# Design review: an antibody Fv against a four helix bundle protein

The target was a four helix bundle protein from Alphaproteobacteria, possibly one domain of a longer chain. Its site spanned several helices and adjoining loops.

Target sequence: MTLAESCYAFTKPFPREEMFGLTSQIRRAAASVAANIAEGHGRESTVSFVHFLRIAQGSLKELETHLLPSGRVGLTQPEPLNAIVKRCESVGRQLRALIRSLQRRVEIEKGSR

Starting Fv: VH: QVQLVQSGAEVKKPGSSVKVSCKASGGTSNNYFVSWVRQAPGQGLEWMGWIDTFDGETNYAQKFQGRVIITADESSNTAYMELNSLKSEDTAVYYCAKIYHSYYKLSTGGYYAFLDIWGQGTMVTVSS VL: DIVLTQTPLSLPVSLGDQASISCRSSQSLLYRYGSTYLHWYLQKPGQSPKLLIYKISNRASGVPDRFSGSGSGTDFTLKISRVEAEDLGVYFCSQLSRDAEFTFGAGTKLELK

Here is the predicted structure of the unmutated complex.
Amino acid sequence: MTLAESCYAFTKPFPREEMFGLTSQIRRAAASVAANIAEGHGRESTVSFVHFLRIAQGSLKELETHLLPSGRVGLTQPEPLNAIVKRCESVGRQLRALIRSLQRRVEIEKGSR
Amino acid sequence: QVQLVQSGAEVKKPGSSVKVSCKASGGTSNNYFVSWVRQAPGQGLEWMGWIDTFDGETNYAQKFQGRVIITADESSNTAYMELNSLKSEDTAVYYCAKIYHSYYKLSTGGYYAFLDIWGQGTMVTVSS
Amino acid sequence: DIVLTQTPLSLPVSLGDQASISCRSSQSLLYRYGSTYLHWYLQKPGQSPKLLIYKISNRASGVPDRFSGSGSGTDFTLKISRVEAEDLGVYFCSQLSRDAEFTFGAGTKLELK
Repeated sequence: MTLAESCYAFTKPFPREEMFGLTSQIRRAAASVAANIAEGHGRESTVSFVHFLRIAQGSLKELETHLLPSGRVGLTQPEPLNAIVKRCESVGRQLRALIRSLQRRVEIEKGSR
Repeated sequence: QVQLVQSGAEVKKPGSSVKVSCKASGGTSNNYFVSWVRQAPGQGLEWMGWIDTFDGETNYAQKFQGRVIITADESSNTAYMELNSLKSEDTAVYYCAKIYHSYYKLSTGGYYAFLDIWGQGTMVTVSS
Repeated sequence: DIVLTQTPLSLPVSLGDQASISCRSSQSLLYRYGSTYLHWYLQKPGQSPKLLIYKISNRASGVPDRFSGSGSGTDFTLKISRVEAEDLGVYFCSQLSRDAEFTFGAGTKLELK
């Protein structure tokens, strides 16, 4: 299950009054992470790919910023919140590792010139 | 500066359907909520429903549930409102309006949302 | 279903008069975080409605300070300290419900005597 799918499920029980608040903002941020990873993967340039992965990192940070208030104002139980936060942390580690690997590839390409 | 431009006036017979368009221009994305509100001649404002153009989620007023269909086409930045089984009581000006909603903040108790930018209105006349 | 009752339905004035318009809600509009989504719109003759006041007392951009909103719970008031010609039209109170639905009062027509 993707992070975006998990965030839709996570926000589904939220009261309708949050539709213009935390529900929409969590869903949009989660979808943006996935969209930027996919856009970067479709690029031919390693530099371009890294660029979109860094945008995805920004979207992930935004998502985490919205998840915190949902617990504090009582919209969710601790267990679902902790699960989603762990998914965000896992995606964050994967993004950093991939960016580090691609940056090394860029350095090798410059050196071979 | 977003602008909402609606399709032109229509004359319809009872029992038919109408589909009004609302094109957004001057904005940066399709990621907004569009609400539909109507006003019968000499009467007040009546909310019909809204759509989240991001994912197509809708919310309809109970009075119109089953007769109204609100849709969006992200490729053209256009929202649509279709009202079926028209009656003479459906004669009205139909408005689209963009819902503004603020960034969520704990310090201000959440968010605020209202009907910010309105289209020019579309007169729909239902007569024999 | 929340019903908003406006009084008066028609308010004849002379230019320079003070005007006062009431909006009463069938239910409290106080949200769990102290927010109240009670708004005022002005529809001038031949025009679309425009936001005038949001969340009881906050003036929209470009709205002169002769307009003020107040109230809490179920009773709300819009005041105009000195009516000018451009203030003529129909004033609607409106609310955003906990089910993410909008409703409107019947309107108050501000018109010359």

Numbering runs sequentially along each chain, and binder residues are marked VH or VL. At the start, target Phe20, in a loop, sat among VH Phe33, Trp50, Ile99, His101, Tyr111 and Ala113 and VL Leu96. Acidic residues of CDR-H2 faced target Arg16, Arg27 and Arg28, while VL Arg98 paired with target Glu17.

All structures and binding changes were computed, and none was measured. Each variant was built on and compared with the reference, the best design up to that point.

## 1. VH His101 to Gln

Replacing VH His101 with Gln in CDR-H3 was predicted to make the Fv bind much more tightly. Like histidine, glutamine lay against target Phe20 and hydrogen-bonded to its backbone, but it added hydrogen bonds to target Ser24 and Arg28. That arginine also gained contacts with VH Phe33 and the VH Asn31 backbone. A flexible amide, able to donate and accept hydrogen bonds, probably reached partners that the ring could not. This variant became the reference.

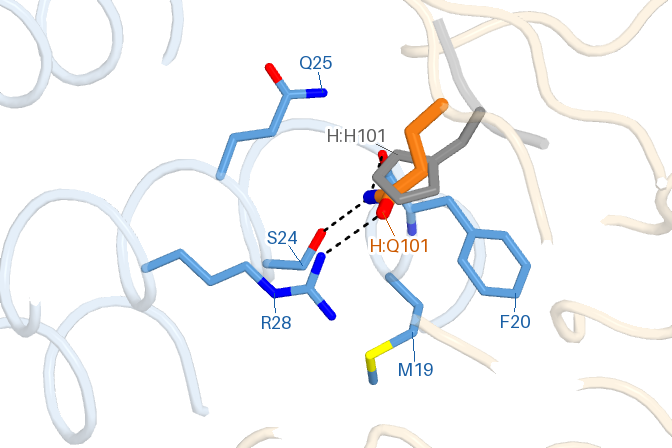
VH His101 to Gln, with the old side chain gray, the new one orange, and target residues including Phe20, Ser24 and Arg28 blue. Here and below, any dashes link polar atoms that lie close in one sampled model; some don't hold up in repeat predictions, and the text doesn't count them.

## 2. VH Leu106 to Pro and VH Tyr111 to Phe

With VH Leu106 to Pro and VH Tyr111 to Phe, both in CDR-H3, the variant was predicted to bind more weakly. Leucine had rested against target Pro69 and Arg72, whereas proline only grazed Pro69. Phenylalanine still covered target Phe20 and Gly21 but, lacking a hydroxyl, lost the hydrogen bond to the target Glu17 backbone. Either loss could have been responsible.

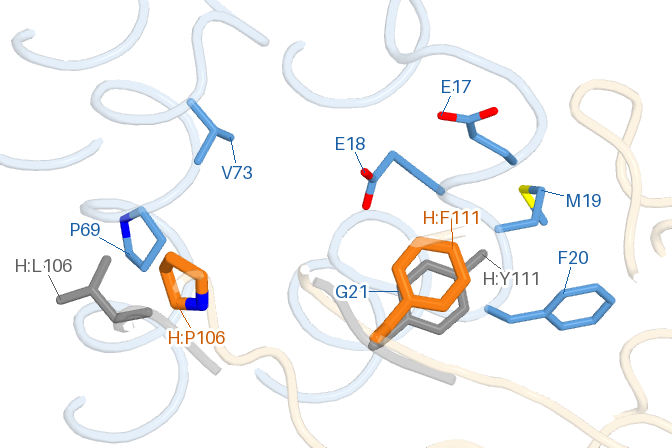
VH Leu106 to Pro and VH Tyr111 to Phe, with target Glu17, Phe20, Gly21 and Pro69.

## 3. VH Ile99 to Tyr and VH Tyr104 to Met

Much weaker binding was predicted for VH Ile99 to Tyr with VH Tyr104 to Met. In the reference, the isoleucine touched target Phe20, while the tyrosine lay across target Gly21, Leu22 and Pro69. The variant could not be placed reliably, leaving its contacts unknown. Crowding beside Phe20 and loss of a broad aromatic surface were both plausible causes.

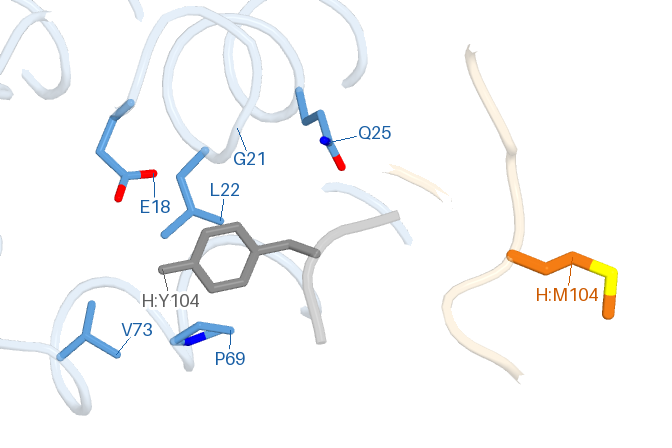
VH Tyr104 to Met, laid onto the earlier design's pose, with target Gly21, Leu22, Gln25 and Pro69.

## 4. VH Tyr111 to Lys and VL Ala100 to Ile

The combination of VH Tyr111 to Lys and VL Ala100 to Ile was predicted to bind far more weakly. Both original residues had bordered target Phe20, and no dependable arrangement of the complex emerged without them. A charge near that ring, or extra bulk in CDR-L3, may have disturbed the pocket.

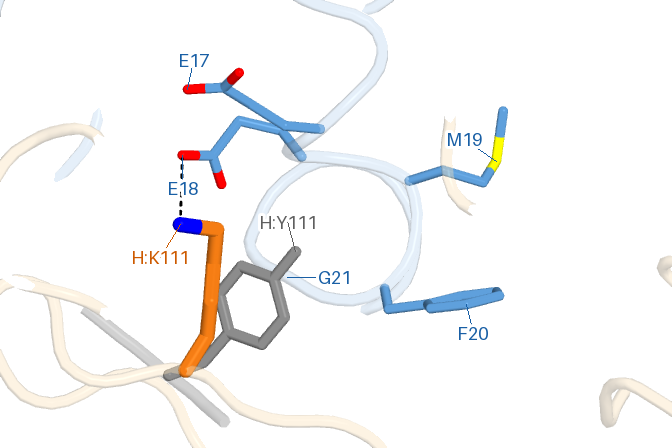
VH Tyr111 to Lys, with target Glu17, Glu18, Phe20 and Gly21.

## 5. VH Tyr111 to Gly

On its own, VH Tyr111 to Gly gave a variant predicted to bind much more weakly. Glycine kept neither the packing against target Phe20 and Gly21 nor the hydrogen bond to the target Glu17 backbone. VH Tyr104 also lost touch with Gly21, suggesting that the removed ring had supported its own loop as well as covering the target's.

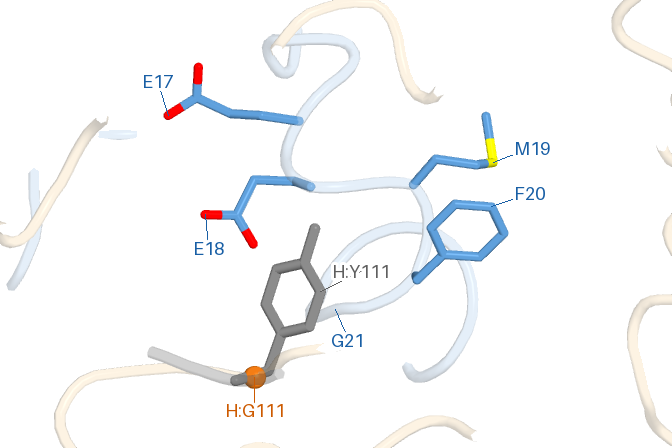
VH Tyr111 to Gly, with target Glu17 through Gly21.

## 6. VH Gln101 to Leu

Predicted binding fell sharply with VH Gln101 to Leu. Glutamine had hydrogen-bonded to target Ser24, Arg28 and the Phe20 backbone, which the similarly sized but nonpolar leucine side chain cannot do. That probably explained the fall, although the modelled complex was too uncertain to show new contacts.

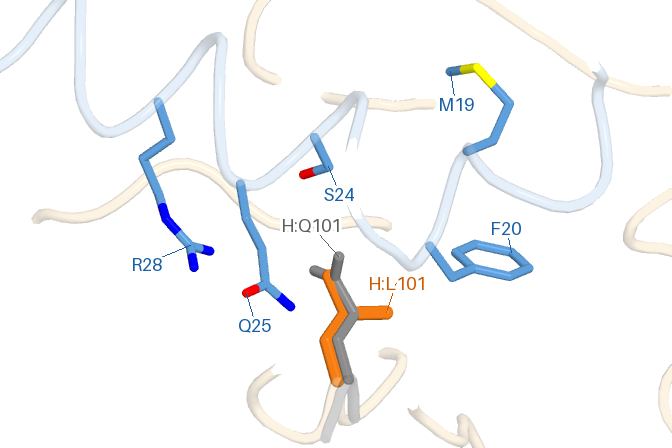
VH Gln101 to Leu, with target Phe20, Ser24 and Arg28.

## 7. VH Asp52 to Asn and VH Glu57 to Lys

In CDR-H2, VH Asp52 to Asn and VH Glu57 to Lys together were predicted to weaken binding greatly. The aspartate's salt bridge to target Arg28 disappeared, as did the glutamate's to target Arg16 and Arg27. Asparagine found no lasting partner, and lysine met target Tyr8 instead. Arg28 also lost its hydrogen bond to VH Gln101. Removing negative charge and adding positive charge likely suited this arginine-rich patch poorly.

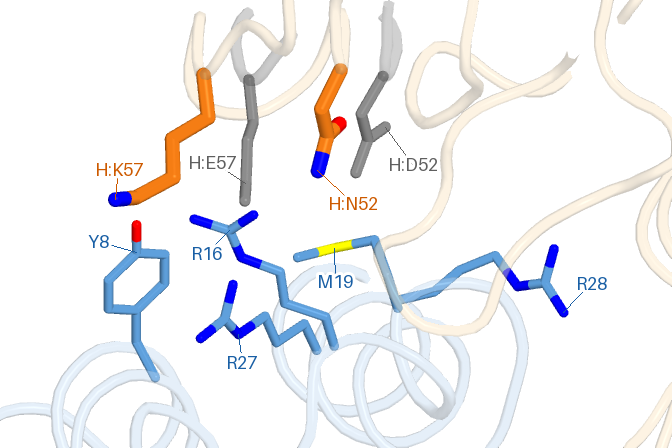
VH Asp52 to Asn and VH Glu57 to Lys, with target Tyr8, Arg16, Arg27 and Arg28.

## 8. VH Tyr103 to Arg and VH Tyr111 to Arg

The variant carrying VH Tyr103 to Arg and VH Tyr111 to Arg was predicted to bind more weakly. VH Arg103 gave up packing against target His66 and only brushed target Gln25. VH Arg111 formed a salt bridge with target Glu18 but lost the tyrosine's contacts with target Glu17 and Phe20, while VH Tyr104 lost its hold on target Gly21 and Gln25. The new charge pair apparently did not repay these losses.

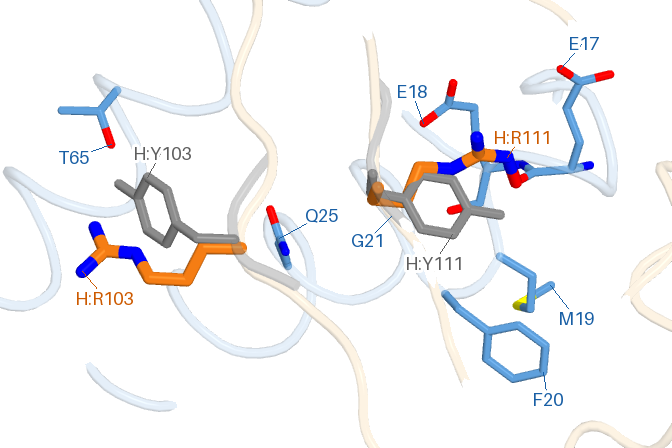
VH Tyr103 to Arg and VH Tyr111 to Arg, with target Glu18, Phe20 and Gln25.

## 9. VH Phe33 to Leu and VL Ser35 to Phe

Pairing VH Phe33 to Leu with VL Ser35 to Phe left the Fv predicted to bind far more weakly. The CDR-H1 phenylalanine had spanned target Met19, Phe20, Ser24 and Arg28, while the serine had no persistent target contact. Without a trustworthy model of the complex, lost packing in VH could not be distinguished from added bulk in VL.

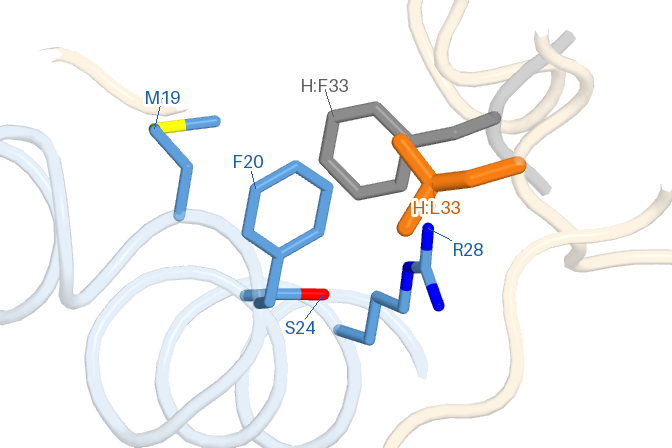
VH Phe33 to Leu, with target Met19, Phe20, Ser24 and Arg28.

## 10. VH Tyr103 to Lys and VL Tyr31 to Asn

With VH Tyr103 to Lys and VL Tyr31 to Asn, the variant was predicted to bind more tightly. Lysine exchanged packing against target His66 for a salt bridge with target Glu62. The asparagine only skimmed target Glu17, but its CDR-L1 neighbours gained hydrogen bonds, VL Arg32 to the target Val73 backbone and VL Tyr33 to target Glu18. The benefit could have come from either chain, and both replacements entered the reference.

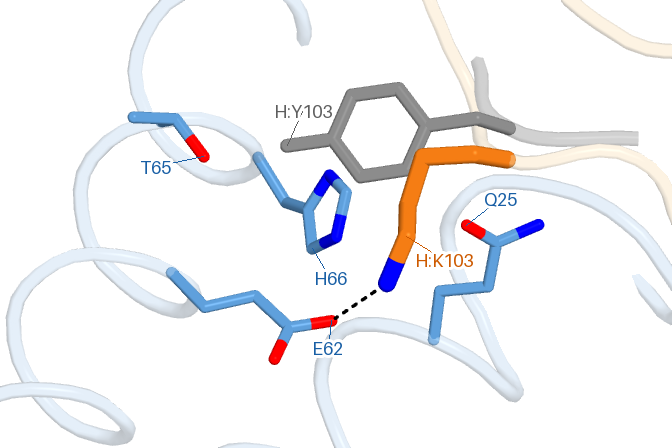
VH Tyr103 to Lys, with target Gln25, Glu62 and His66.

## 11. VH Tyr112 to Phe

Weaker binding was predicted for VH Tyr112 to Phe. Neither residue consistently touched the target, so the effect seemed indirect. VH Tyr111 gained contacts with target Leu22, Gln25 and His66, while VH Tyr104 lost those with target Gly21, Leu22 and Gln25. The missing hydroxyl may have helped to shape CDR-H3.

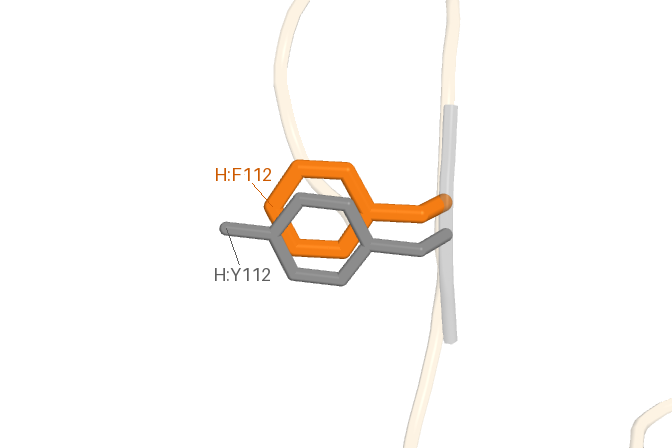
VH Tyr112 to Phe, with no target residue close enough to be drawn.

## 12. VH Phe33 to Val and VL Leu96 to Trp

After VH Phe33 to Val and VL Leu96 to Trp, the Fv was predicted to bind much more weakly. Both positions still touched target Phe20, but valine no longer reached target Met19 or Ser24, and VH Gln101 lost its hydrogen bond to target Arg28. Shrinking one wall of the pocket while enlarging another probably spoiled the fit, despite a new salt bridge between VL Arg32 and target Glu17.

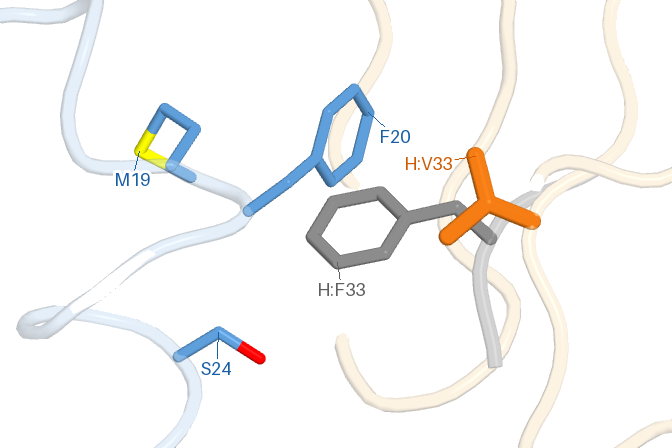
VH Phe33 to Val, with target Met19, Phe20 and Ser24.

## 13. VH Lys103 to Ser and VL Phe102 to Trp

Together, VH Lys103 to Ser and VL Phe102 to Trp weakened predicted binding. The short, neutral serine lost the salt bridge to target Glu62, and tryptophan did not maintain the phenylalanine's contact with target Phe20. Either change may have mattered.

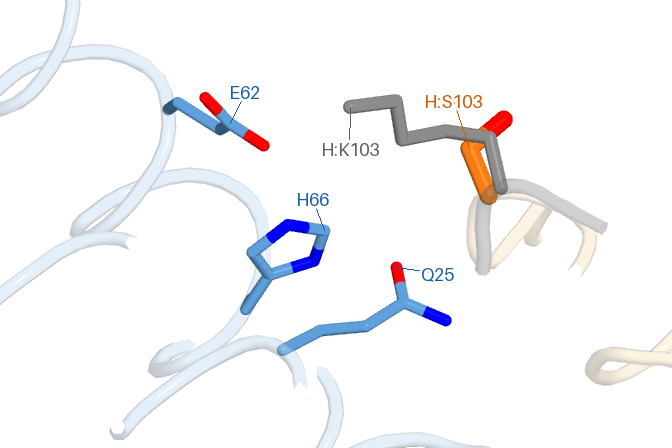
VH Lys103 to Ser, with target Gln25, Glu62 and His66.

## 14. VH Asn59 to Glu and VH Ala113 to Tyr

A variant combining VH Asn59 to Glu and VH Ala113 to Tyr was predicted to bind more weakly. Glutamate turned a marginal contact with target Arg16 into a salt bridge, and tyrosine extended the alanine's packing from target Phe20 to Gly21. However, VH Glu57 lost its salt bridge to target Arg27, and VH Tyr104 came away from target Gly21 and Leu22. The new side chains may have gained their contacts at their neighbours' expense.

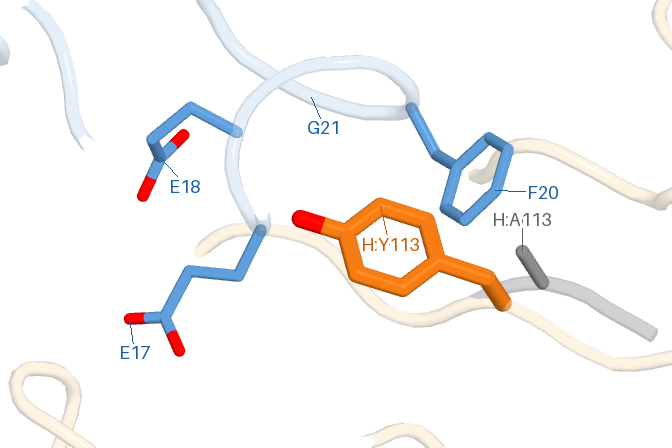
VH Ala113 to Tyr, with target Glu17, Glu18, Phe20 and Gly21.

## 15. VL Thr36 to Ile and VL Tyr37 to Met

In CDR-L1, VL Thr36 to Ile and VL Tyr37 to Met gave a variant predicted to bind more tightly. Neither position had a stable target contact before or after, and VL Tyr33 lost its packing against target Val73, so the contacts did not explain the gain. Both replacements were kept.

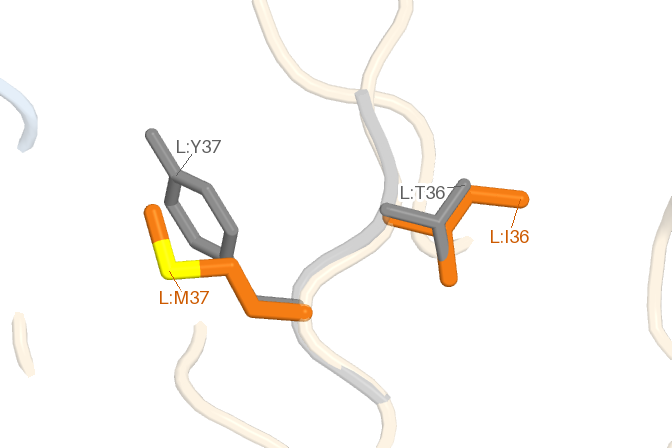
VL Thr36 to Ile and VL Tyr37 to Met, with no target residue near enough to be drawn.

## The resulting design

The best design was variant 15, predicted to bind much more tightly than the start. It carried VH His101 to Gln, VH Tyr103 to Lys, VL Tyr31 to Asn, VL Thr36 to Ile and VL Tyr37 to Met.

Final Fv: VH: QVQLVQSGAEVKKPGSSVKVSCKASGGTSNNYFVSWVRQAPGQGLEWMGWIDTFDGETNYAQKFQGRVIITADESSNTAYMELNSLKSEDTAVYYCAKIYQSKYKLSTGGYYAFLDIWGQGTMVTVSS VL: DIVLTQTPLSLPVSLGDQASISCRSSQSLLNRYGSIMLHWYLQKPGQSPKLLIYKISNRASGVPDRFSGSGSGTDFTLKISRVEAEDLGVYFCSQLSRDAEFTFGAGTKLELK

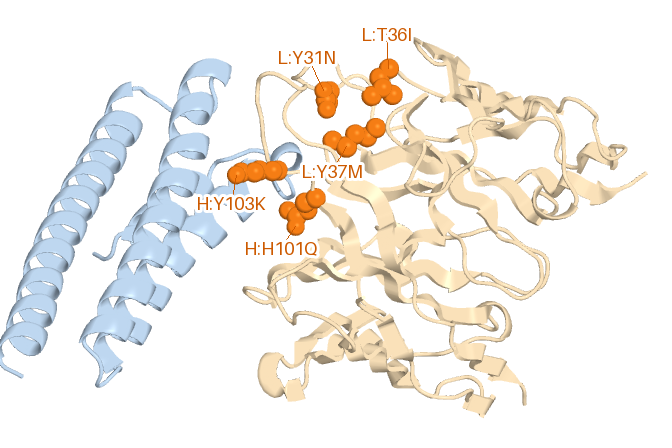
The whole final complex, with the target pale blue, the binder pale orange, and side chains that differ from the start as orange spheres.

## What this target wants from a binder

The predictions favored a close-fitting pocket around target Phe20, lined by aromatic VH Phe33, VH Trp50, VH Tyr111 and VL Phe102 and aliphatic VH Ile99, VH Ala113, VL Leu96 and VL Ala100. Single replacements gave the clearest evidence, supporting glutamine at VH 101 for its hydrogen bonds, tyrosine at VH 111 over the target loop, and tyrosine at VH 112 without direct contact.

Paired replacements suggested keeping CDR-H2 acidic opposite the target's arginines, and keeping VH Tyr104 and VH Leu106 for packing. Lysine was favored at VH 103, though it was never tested alone and its salt bridge to target Glu62 was absent from the final model. VL Asn31, Ile36 and Met37 were likewise supported only in pairs.

The predictions argued against resizing the pocket's walls, placing positive charge opposite the arginines, and adding salt bridges at the cost of existing packing around target Phe20, Gly21 and Leu22.